The chagasin family peptidase inhibitor I42 from Vitreoscilla, a putative member of that family, poses a problem of mixed chemistry. The site combines strands bearing mostly polar side chains, a loop rich in small residues, and a second loop with a tryptophan among charged neighbours. A binder must cover the nonpolar surfaces without stranding polar groups away from water.

Target sequence: MKFVNRLAVLTLATVAASQAYAADDAKCPQTMKVGDTFEVSLETNASTGFQWQIHEKTDNVTVVSNRIQSSPSDSNMPLVGVPSQQLWVFKADAAGHAKIQLVYVRSWEADQVAKQWVCQNTITG

Starting minibinder, 79 residues: SVIELFEEIKQLMIEEKEKYGDNQVDLALNPLAYYFGKYKEGEDMKKEGIKIIEKIMEHPFENEKIYSLLEALLFFFQQ

Predicted starting complex, target first:
């Protein structure tokens, strides 16, 4: 009964993790120093209702910004369905283990994860 | 009409970026565009639409009219 359902949850999480990361060329820095910032650009598509949001983040990293970059506007060439980039800027605040996990979800149904991006490293003083 | 409500809300959200410098307004615009698209496709969006509008209203808009129009949109779909 309940134990079978929990095994099904495992398969869902495994599939999402393997698919999402292989397609994105987002960089995770191998090391950071306190005070460093870095940018992550992740593909998004407004017509699907999905966008990136934080699932998990260690306290020693701060979100400096999270915004969607539209393509340059060209009023007579509509770009319906063209993907945009969601730009994240993070700052390393304190030494220690750092983790950032972003999920690609519809924010009103955040348990339906389509993709994820995970970055783990060490912040040094 | 409902279509006119969606379009007016969209226009006011665009003005939040252009007039007030809200670089995060697309985080609210994208859910609105998804909802309007599904409405035009004829899907039953009553329950999902309430969740979508409630999430949009968490955004800190400067123009309070946006909240009033979002409430009017909810009223239309609750009838």
């Amino acid at each position: 009964m309940k134990f079978v359902n929990r095994l099904a949850v495992l398969t869902l999480a495994t599939v999402a993790a393997s698919q999402a990361y292989a397609a994105d060329d987002a960089k995770c820095p191998q090391t950071m120093k306190v005070g460093d910032t870095f940018e992550v650009s992740l593909e998004t598509n407004a017509s699907t209702g999905f966008q990136w949001q934080i699932h998990e983040k260690t306290d020693n990293v701060t979100v400096v910004s999270n915004r969607i970059q539209s393509s340059p506007s060209d009023s007579n060439m509509p770009l319906v369905g063209v993907p945009s980039q969601q730009l994240w800027v993070f700052k390393a605040d304190a030494a220690g283990h750092a983790k950032i996990q972003l999920v690609y979800v519809r924010s009103w149904e955040a348990d339906q994860v389509a993709k994820q991006w995970v970055c783990q490293n060490t912040i040094t003083g | 009409s409902v279509i006119e409500l969606f379009e007016e809300i969209k226009q006011l959200m665009i003005e939040e970026k252009e007039k007030y410098g809200d670089n995060q307004v697309d985080l609210a615009l994208n859910p609105l565009a998804y909802y309007f698209g599904k409405y035009k496709e004829g899907e039953d969006m009553k329950k999902e639409g309430i969740k979508i509008i409630e999430k949009i209203m968490e955004h800190p808009f400067e123009n309070e009219k946006i909240y009033s129009l979002l409430e009017a949109l909810l009223f239309f779909f609750q009838q």

Every structure and effect described here is computed, not measured. At the outset, binder helix 2 runs from the target's strand residues Q51 and I68 across both loops, while helix 3 meets target S107 and W108. Each step mutates the parent sequence, the best design so far.

## Step 1: N30Q and E54K

Binder N30, in helix 2, rests against target A46; E54, in helix 3, has no lasting contact. The variant is predicted to leave the binder about as able to bind, and the parent stays. Q30 adds contact with target I68 and a hydrogen bond to Q51, while K54 remains free. Extra contacts need not bring a net gain.

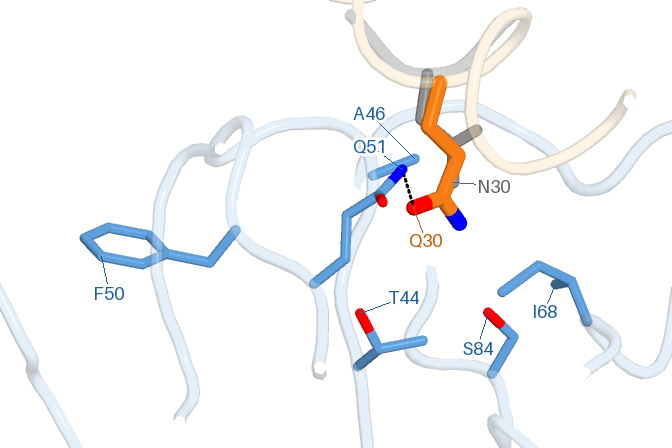
N30Q, with the old side chain gray, the new one orange, and target residues including A46, Q51 and I68 blue. These views use one predicted model apiece and draw its polar contacts as dashes; the text follows the consensus of the predictions, so the two can differ.

## Step 2: Q24V and D26L

In binder helix 2, Q24 grazes target N66 and D26 lies against I68. Set against the parent, the variant is a far weaker predicted binder and is dropped. It has no reliable placement on the target. This edge may need polar side chains, though either mutation could be responsible.

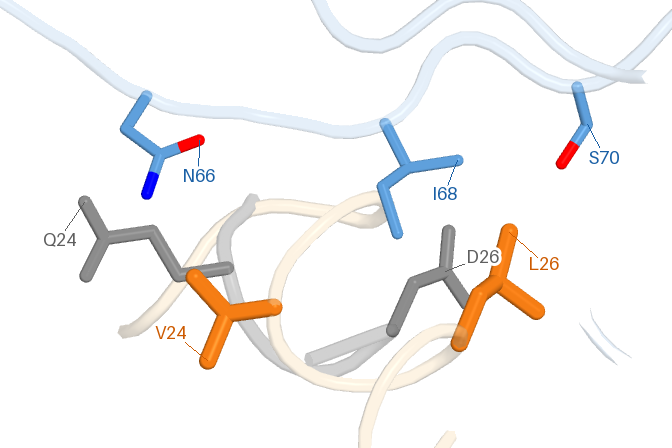
Q24V and D26L, overlaid on the parent's pose beside target N66, I68 and S70.

## Step 3: L27F and E54K

Binder L27, in helix 2, touches target Q51 and I68 and makes a backbone hydrogen bond to Q51; E54 is outside the interface. Relative to the parent, the pair makes a far better predicted binder, and both mutations are carried forward.

F27 loses the hydrogen bond but spreads across target Q51, N66, R67, I68 and Q86. A flat ring can cover the carbon portions of polar side chains as well as an isoleucine. This is the likelier source of the gain, since K54 makes no steady contact, but neither mutation is tested alone.

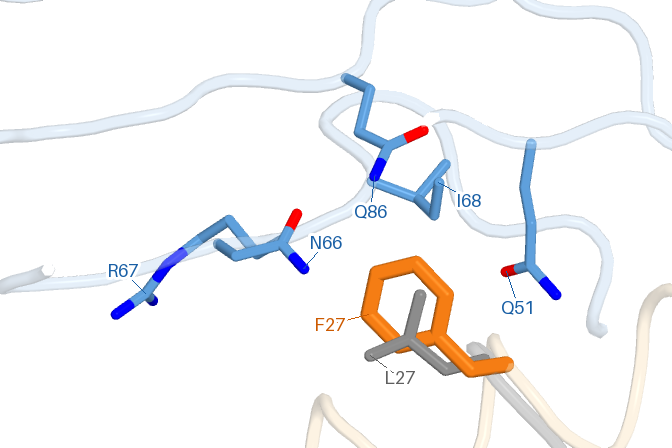
L27F with target Q51, N66, R67, I68 and Q86.

## Step 4: I14S and Y34W

Binder I14, in helix 1, has no target partner; Y34, in helix 2, bridges the loops at target T48, G49, R106 and W108. The variant is expected to be less able to bind and is not kept. W34 loses R106, and although binder N23 gains target R67, the D26 contact with I68 and the E48 hydrogen bond to W108 disappear. The larger ring may disturb the fit, or serine may loosen the binder's own packing.

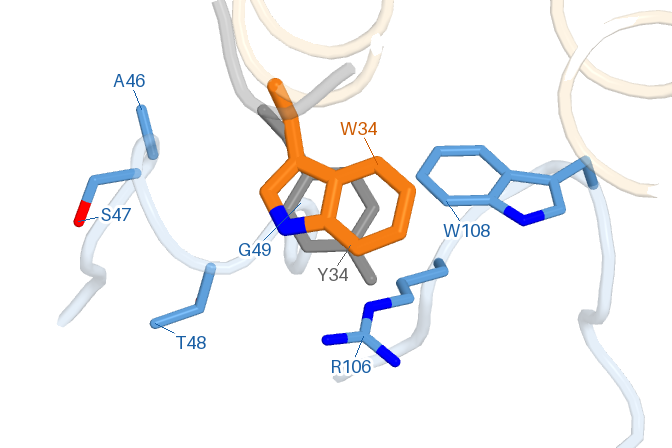
Y34W with target T48, G49, R106 and W108.

## Step 5: L29G and E48V

Binder L29, in helix 2, makes no steady target contact. E48, in helix 3, hydrogen bonds to target W108, close to the like charge of E109. The variant is modelled as far weaker than the parent, which stands, and no dependable pose emerges. Valine removes the possible repulsion but cannot accept a bond from the indole NH, and glycine may destabilize the helix.

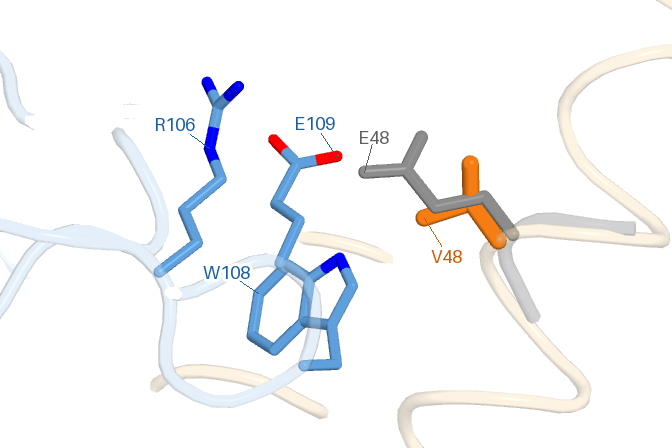
E48V, overlaid on the parent's pose beside target R106, W108 and E109.

## Step 6: F36L and I52K

Binder F36, in helix 2, is off the interface, whereas I52, in helix 3, presses on target W108. These mutations make a poorer predicted binder and are discarded. The binder sits differently, with neither new residue holding the target. Loss of nonpolar support for the tryptophan is a plausible cause, although L36 could also alter the fold.

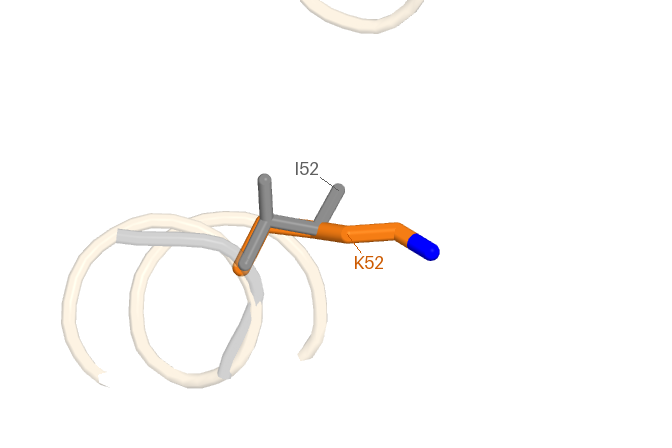
I52K, with the parent laid onto the variant's pose and no target residue near enough to draw.

## Step 7: Q24N and N30Q

Binder Q24 now hydrogen bonds to the backbone of target N66, and N30 touches A46. The variant is predicted to be far less able to bind, so the parent remains. Its placement is uncertain. Since N30Q appears tolerated in step 1, albeit in another background, suspicion falls on N24, whose amide may fall short of the backbone.

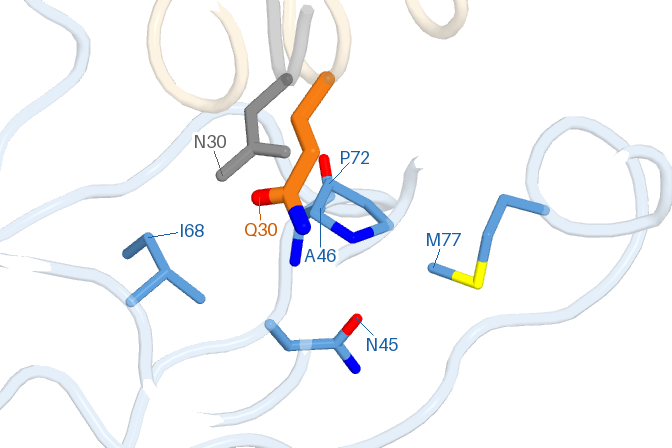
N30Q, overlaid on the parent's pose near target N45, A46 and I68.

## Step 8: G37K and E64K

Neither binder G37, in helix 2, nor E64, in helix 4, contacts the target consistently. Set against the parent, the variant is a stronger predicted binder and becomes the new parent sequence.

K37 only brushes target S47, and K64 has no partner. The pose shifts, however: binder N30 gains hydrogen bonds to the backbone of target S47 and T48, and binder A33 settles against S47. The benefit seems indirect, perhaps from a steadier helix without glycine or from the altered charge.

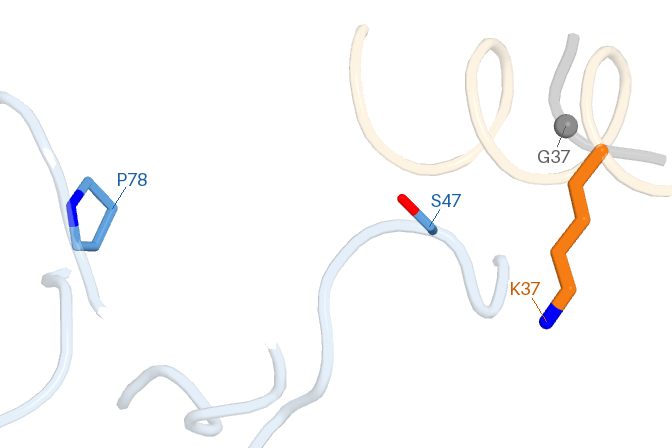
G37K with target S47 and P78.

## Step 9: F27L and N30G

Binder F27 covers the strands, while N30 now touches target A46 and G49 and hydrogen bonds to the backbone from S47 through F50. The mutations make a poorer predicted binder and are not retained. L27 recovers its backbone bond to target Q51 but covers only Q51 and I68. G30 scarcely reaches A46, and binder A33 leaves S47. Both the smaller footprint and the missing amide probably matter.

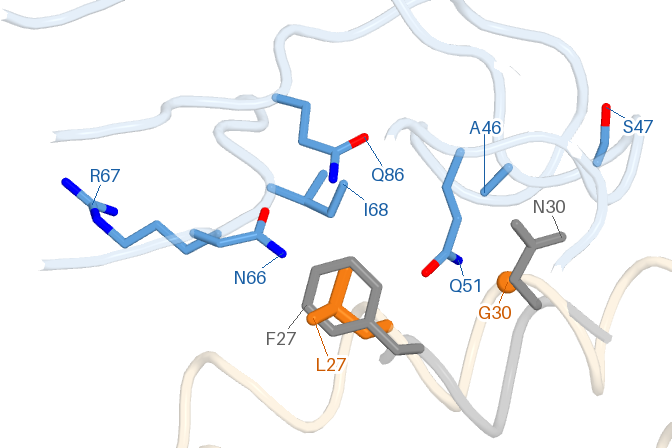
F27L and N30G with target residues including A46, S47, Q51 and I68.

## Step 10: F27Y and E48R

Binder F27 lies on the strands, and E48 bonds to target W108. The variant is expected to be far less able to bind and is set aside. Y27 hydrogen bonds to target N66 and Q86 but loses R67. R48 finds no steady partner, despite a charge complementary to target E109. Binder N30 also loses its bonds to S47 and T48, and A33 its contact with S47. Losses at the loops apparently outweigh the new bonds.

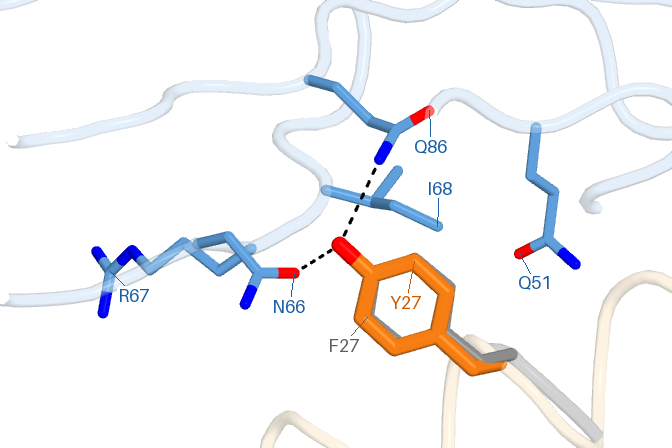
F27Y with target Q51, N66, R67, I68 and Q86.

## Step 11: Q24D and I52L

Binder Q24 bonds to the target backbone at N66, and I52 supports W108. The variant is computed to be a far weaker binder, leaving the parent in place. Without a trustworthy pose, contacts cannot explain this. Aspartate is shorter than glutamine and lacks its donor group, while leucine's different branching may fit the indole less well.

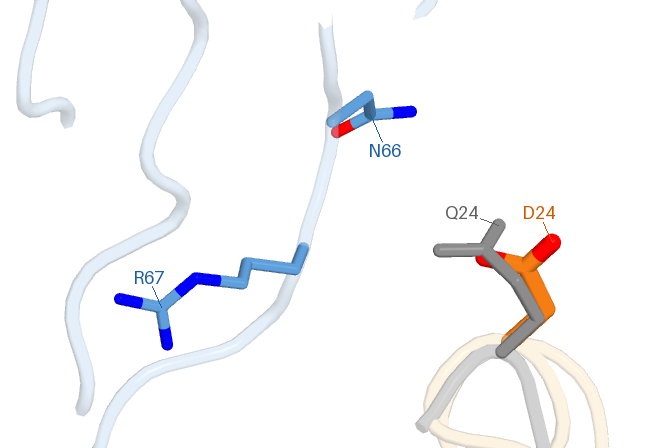
Q24D, overlaid on the parent's pose beside target N66 and R67.

## Step 12: F27A and E48H

Binder F27 and E48 engage the target's strands and W108, respectively. Relative to the parent, which is kept, the pair makes a far poorer predicted binder with no settled placement. Alanine removes the broad ring, and histidine may not reproduce glutamate's hydrogen bond geometry.

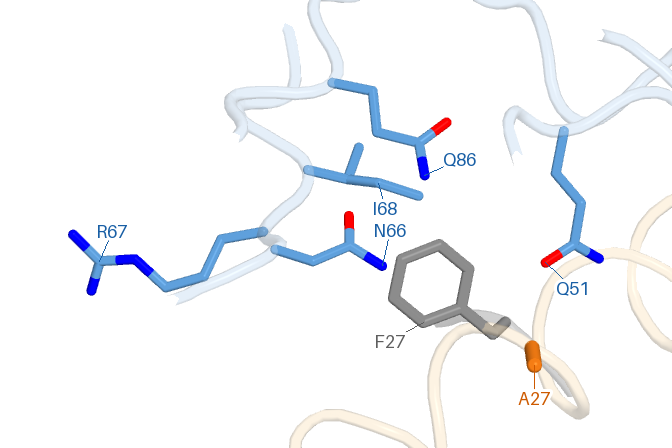
F27A with target Q51, N66, R67, I68 and Q86.

## Step 13: F27Q and N30Q

Binder F27 spans the strands, and N30 holds the backbone of target S47 through F50. The variant is predicted to be far less able to bind and is dropped. Q27 merely skims target Q51 and N66, and Q30 skims A46, Q51 and I68. Binder D26 and A33 lose their contacts too. Glutamine probably offers too little surface at 27 and, in this pose, misplaces the amide at 30.

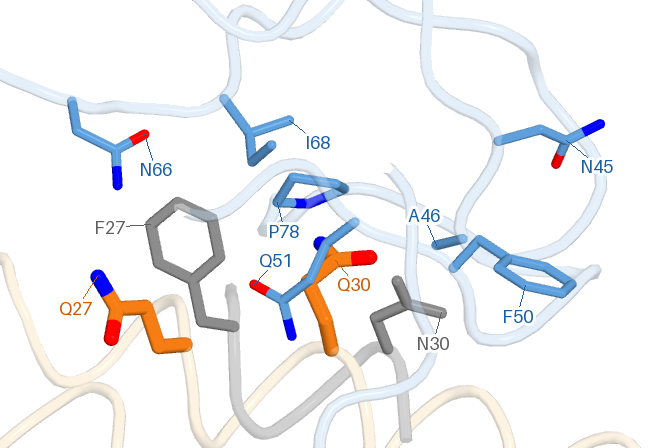
F27Q and N30Q with target residues including A46, F50, Q51, N66 and I68.

## Step 14: F27R and I52P

Binder F27 and I52 supply nonpolar contact to the target's strands and W108. The variant is modelled as a far weaker binder, and the parent stands. No reliable pose is found. Proline may disrupt helix 3, and arginine would bring positive charge near target R67.

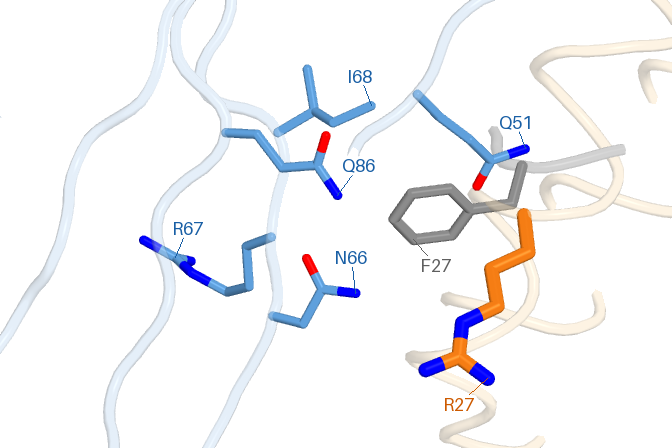
F27R with target Q51, N66, R67, I68 and Q86.

## Step 15: Y34D and E48Y

Binder Y34 bridges the loops and, like E48, contacts target W108. The mutations make a far poorer predicted binder and are discarded. The pose is unresolved, but aspartate replaces an aromatic surface with a charge, and tyrosine may be a bulky, poor substitute for the acceptor at 48.

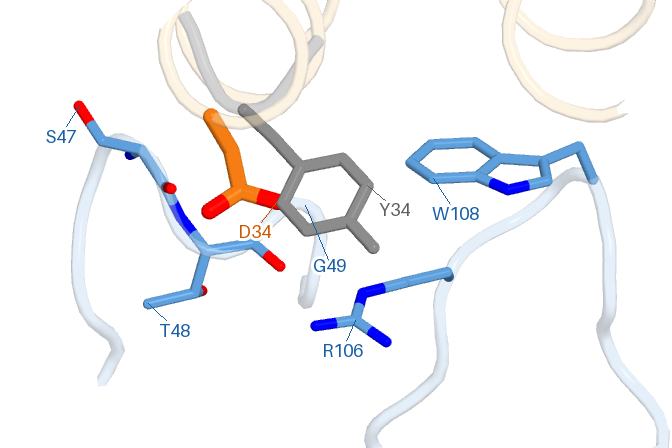
Y34D, overlaid on the parent's pose near target T48, G49, R106 and W108.

## Step 16: Q24N and D26M

Binder Q24 bonds to the backbone of target N66, and D26 meets I68. The variant is expected to be far less able to bind and is not kept. N24 loses contact, and M26 only grazes target Q51 and I68. Binder K37 settles onto S47, but F27 loses R67 and Q86, and N30 its bond to S47. As in step 7, the shorter amide may release an anchor, though M26 could contribute.

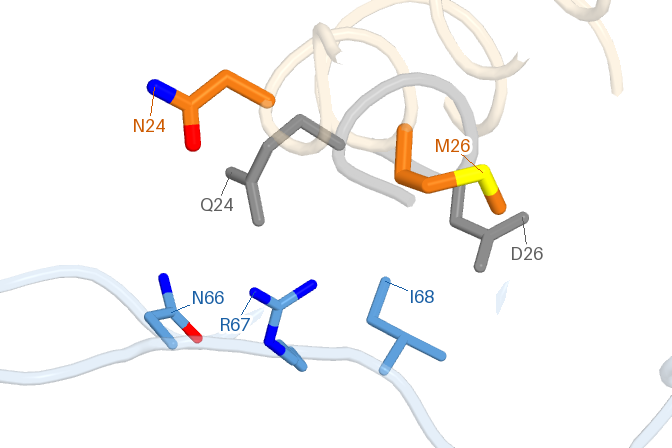
Q24N and D26M with target N66, R67 and I68.

## The resulting design

The best design comes from step 8. It carries L27F, G37K, E54K and E64K and is predicted to bind far better than the start, with a confidently modelled interface.

Final sequence: SVIELFEEIKQLMIEEKEKYGDNQVDFALNPLAYYFKKYKEGEDMKKEGIKIIKKIMEHPFENKKIYSLLEALLFFFQQ

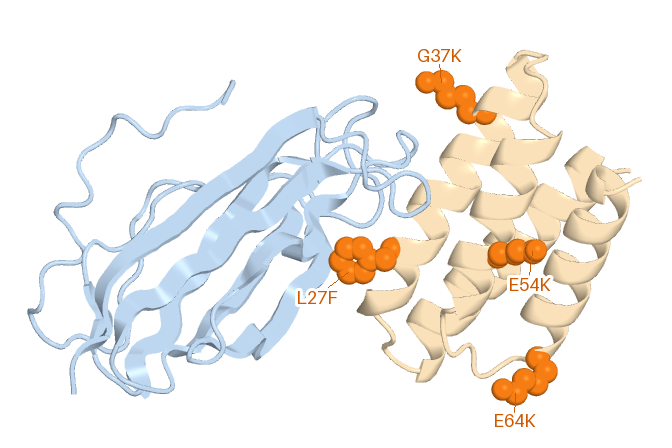
The final complex, with the target pale blue, the binder pale orange and the side chains changed from the start as orange spheres.

On the target's strands, the predictions favor phenylalanine at binder position 27, flanked by D26 and by a glutamine at 24 long enough to reach the N66 backbone. At the loop from A46 to F50, they favor the short amide of binder N30, with A33 alongside and Y34 bridging to the second loop. There, target W108 is enclosed by binder P31, Y34, K51 and I52, with E48 as its hydrogen bond acceptor and K55 against S107. The lysines at 37, 54 and 64 accompany gains with little or no direct contact.

Because the mutations come in pairs, these individual preferences remain inferences. The predictions disfavor variants that shrink or add polarity to position 27, shorten 24, replace Y34, E48 or I52, or put glycine or proline into the contacting helices.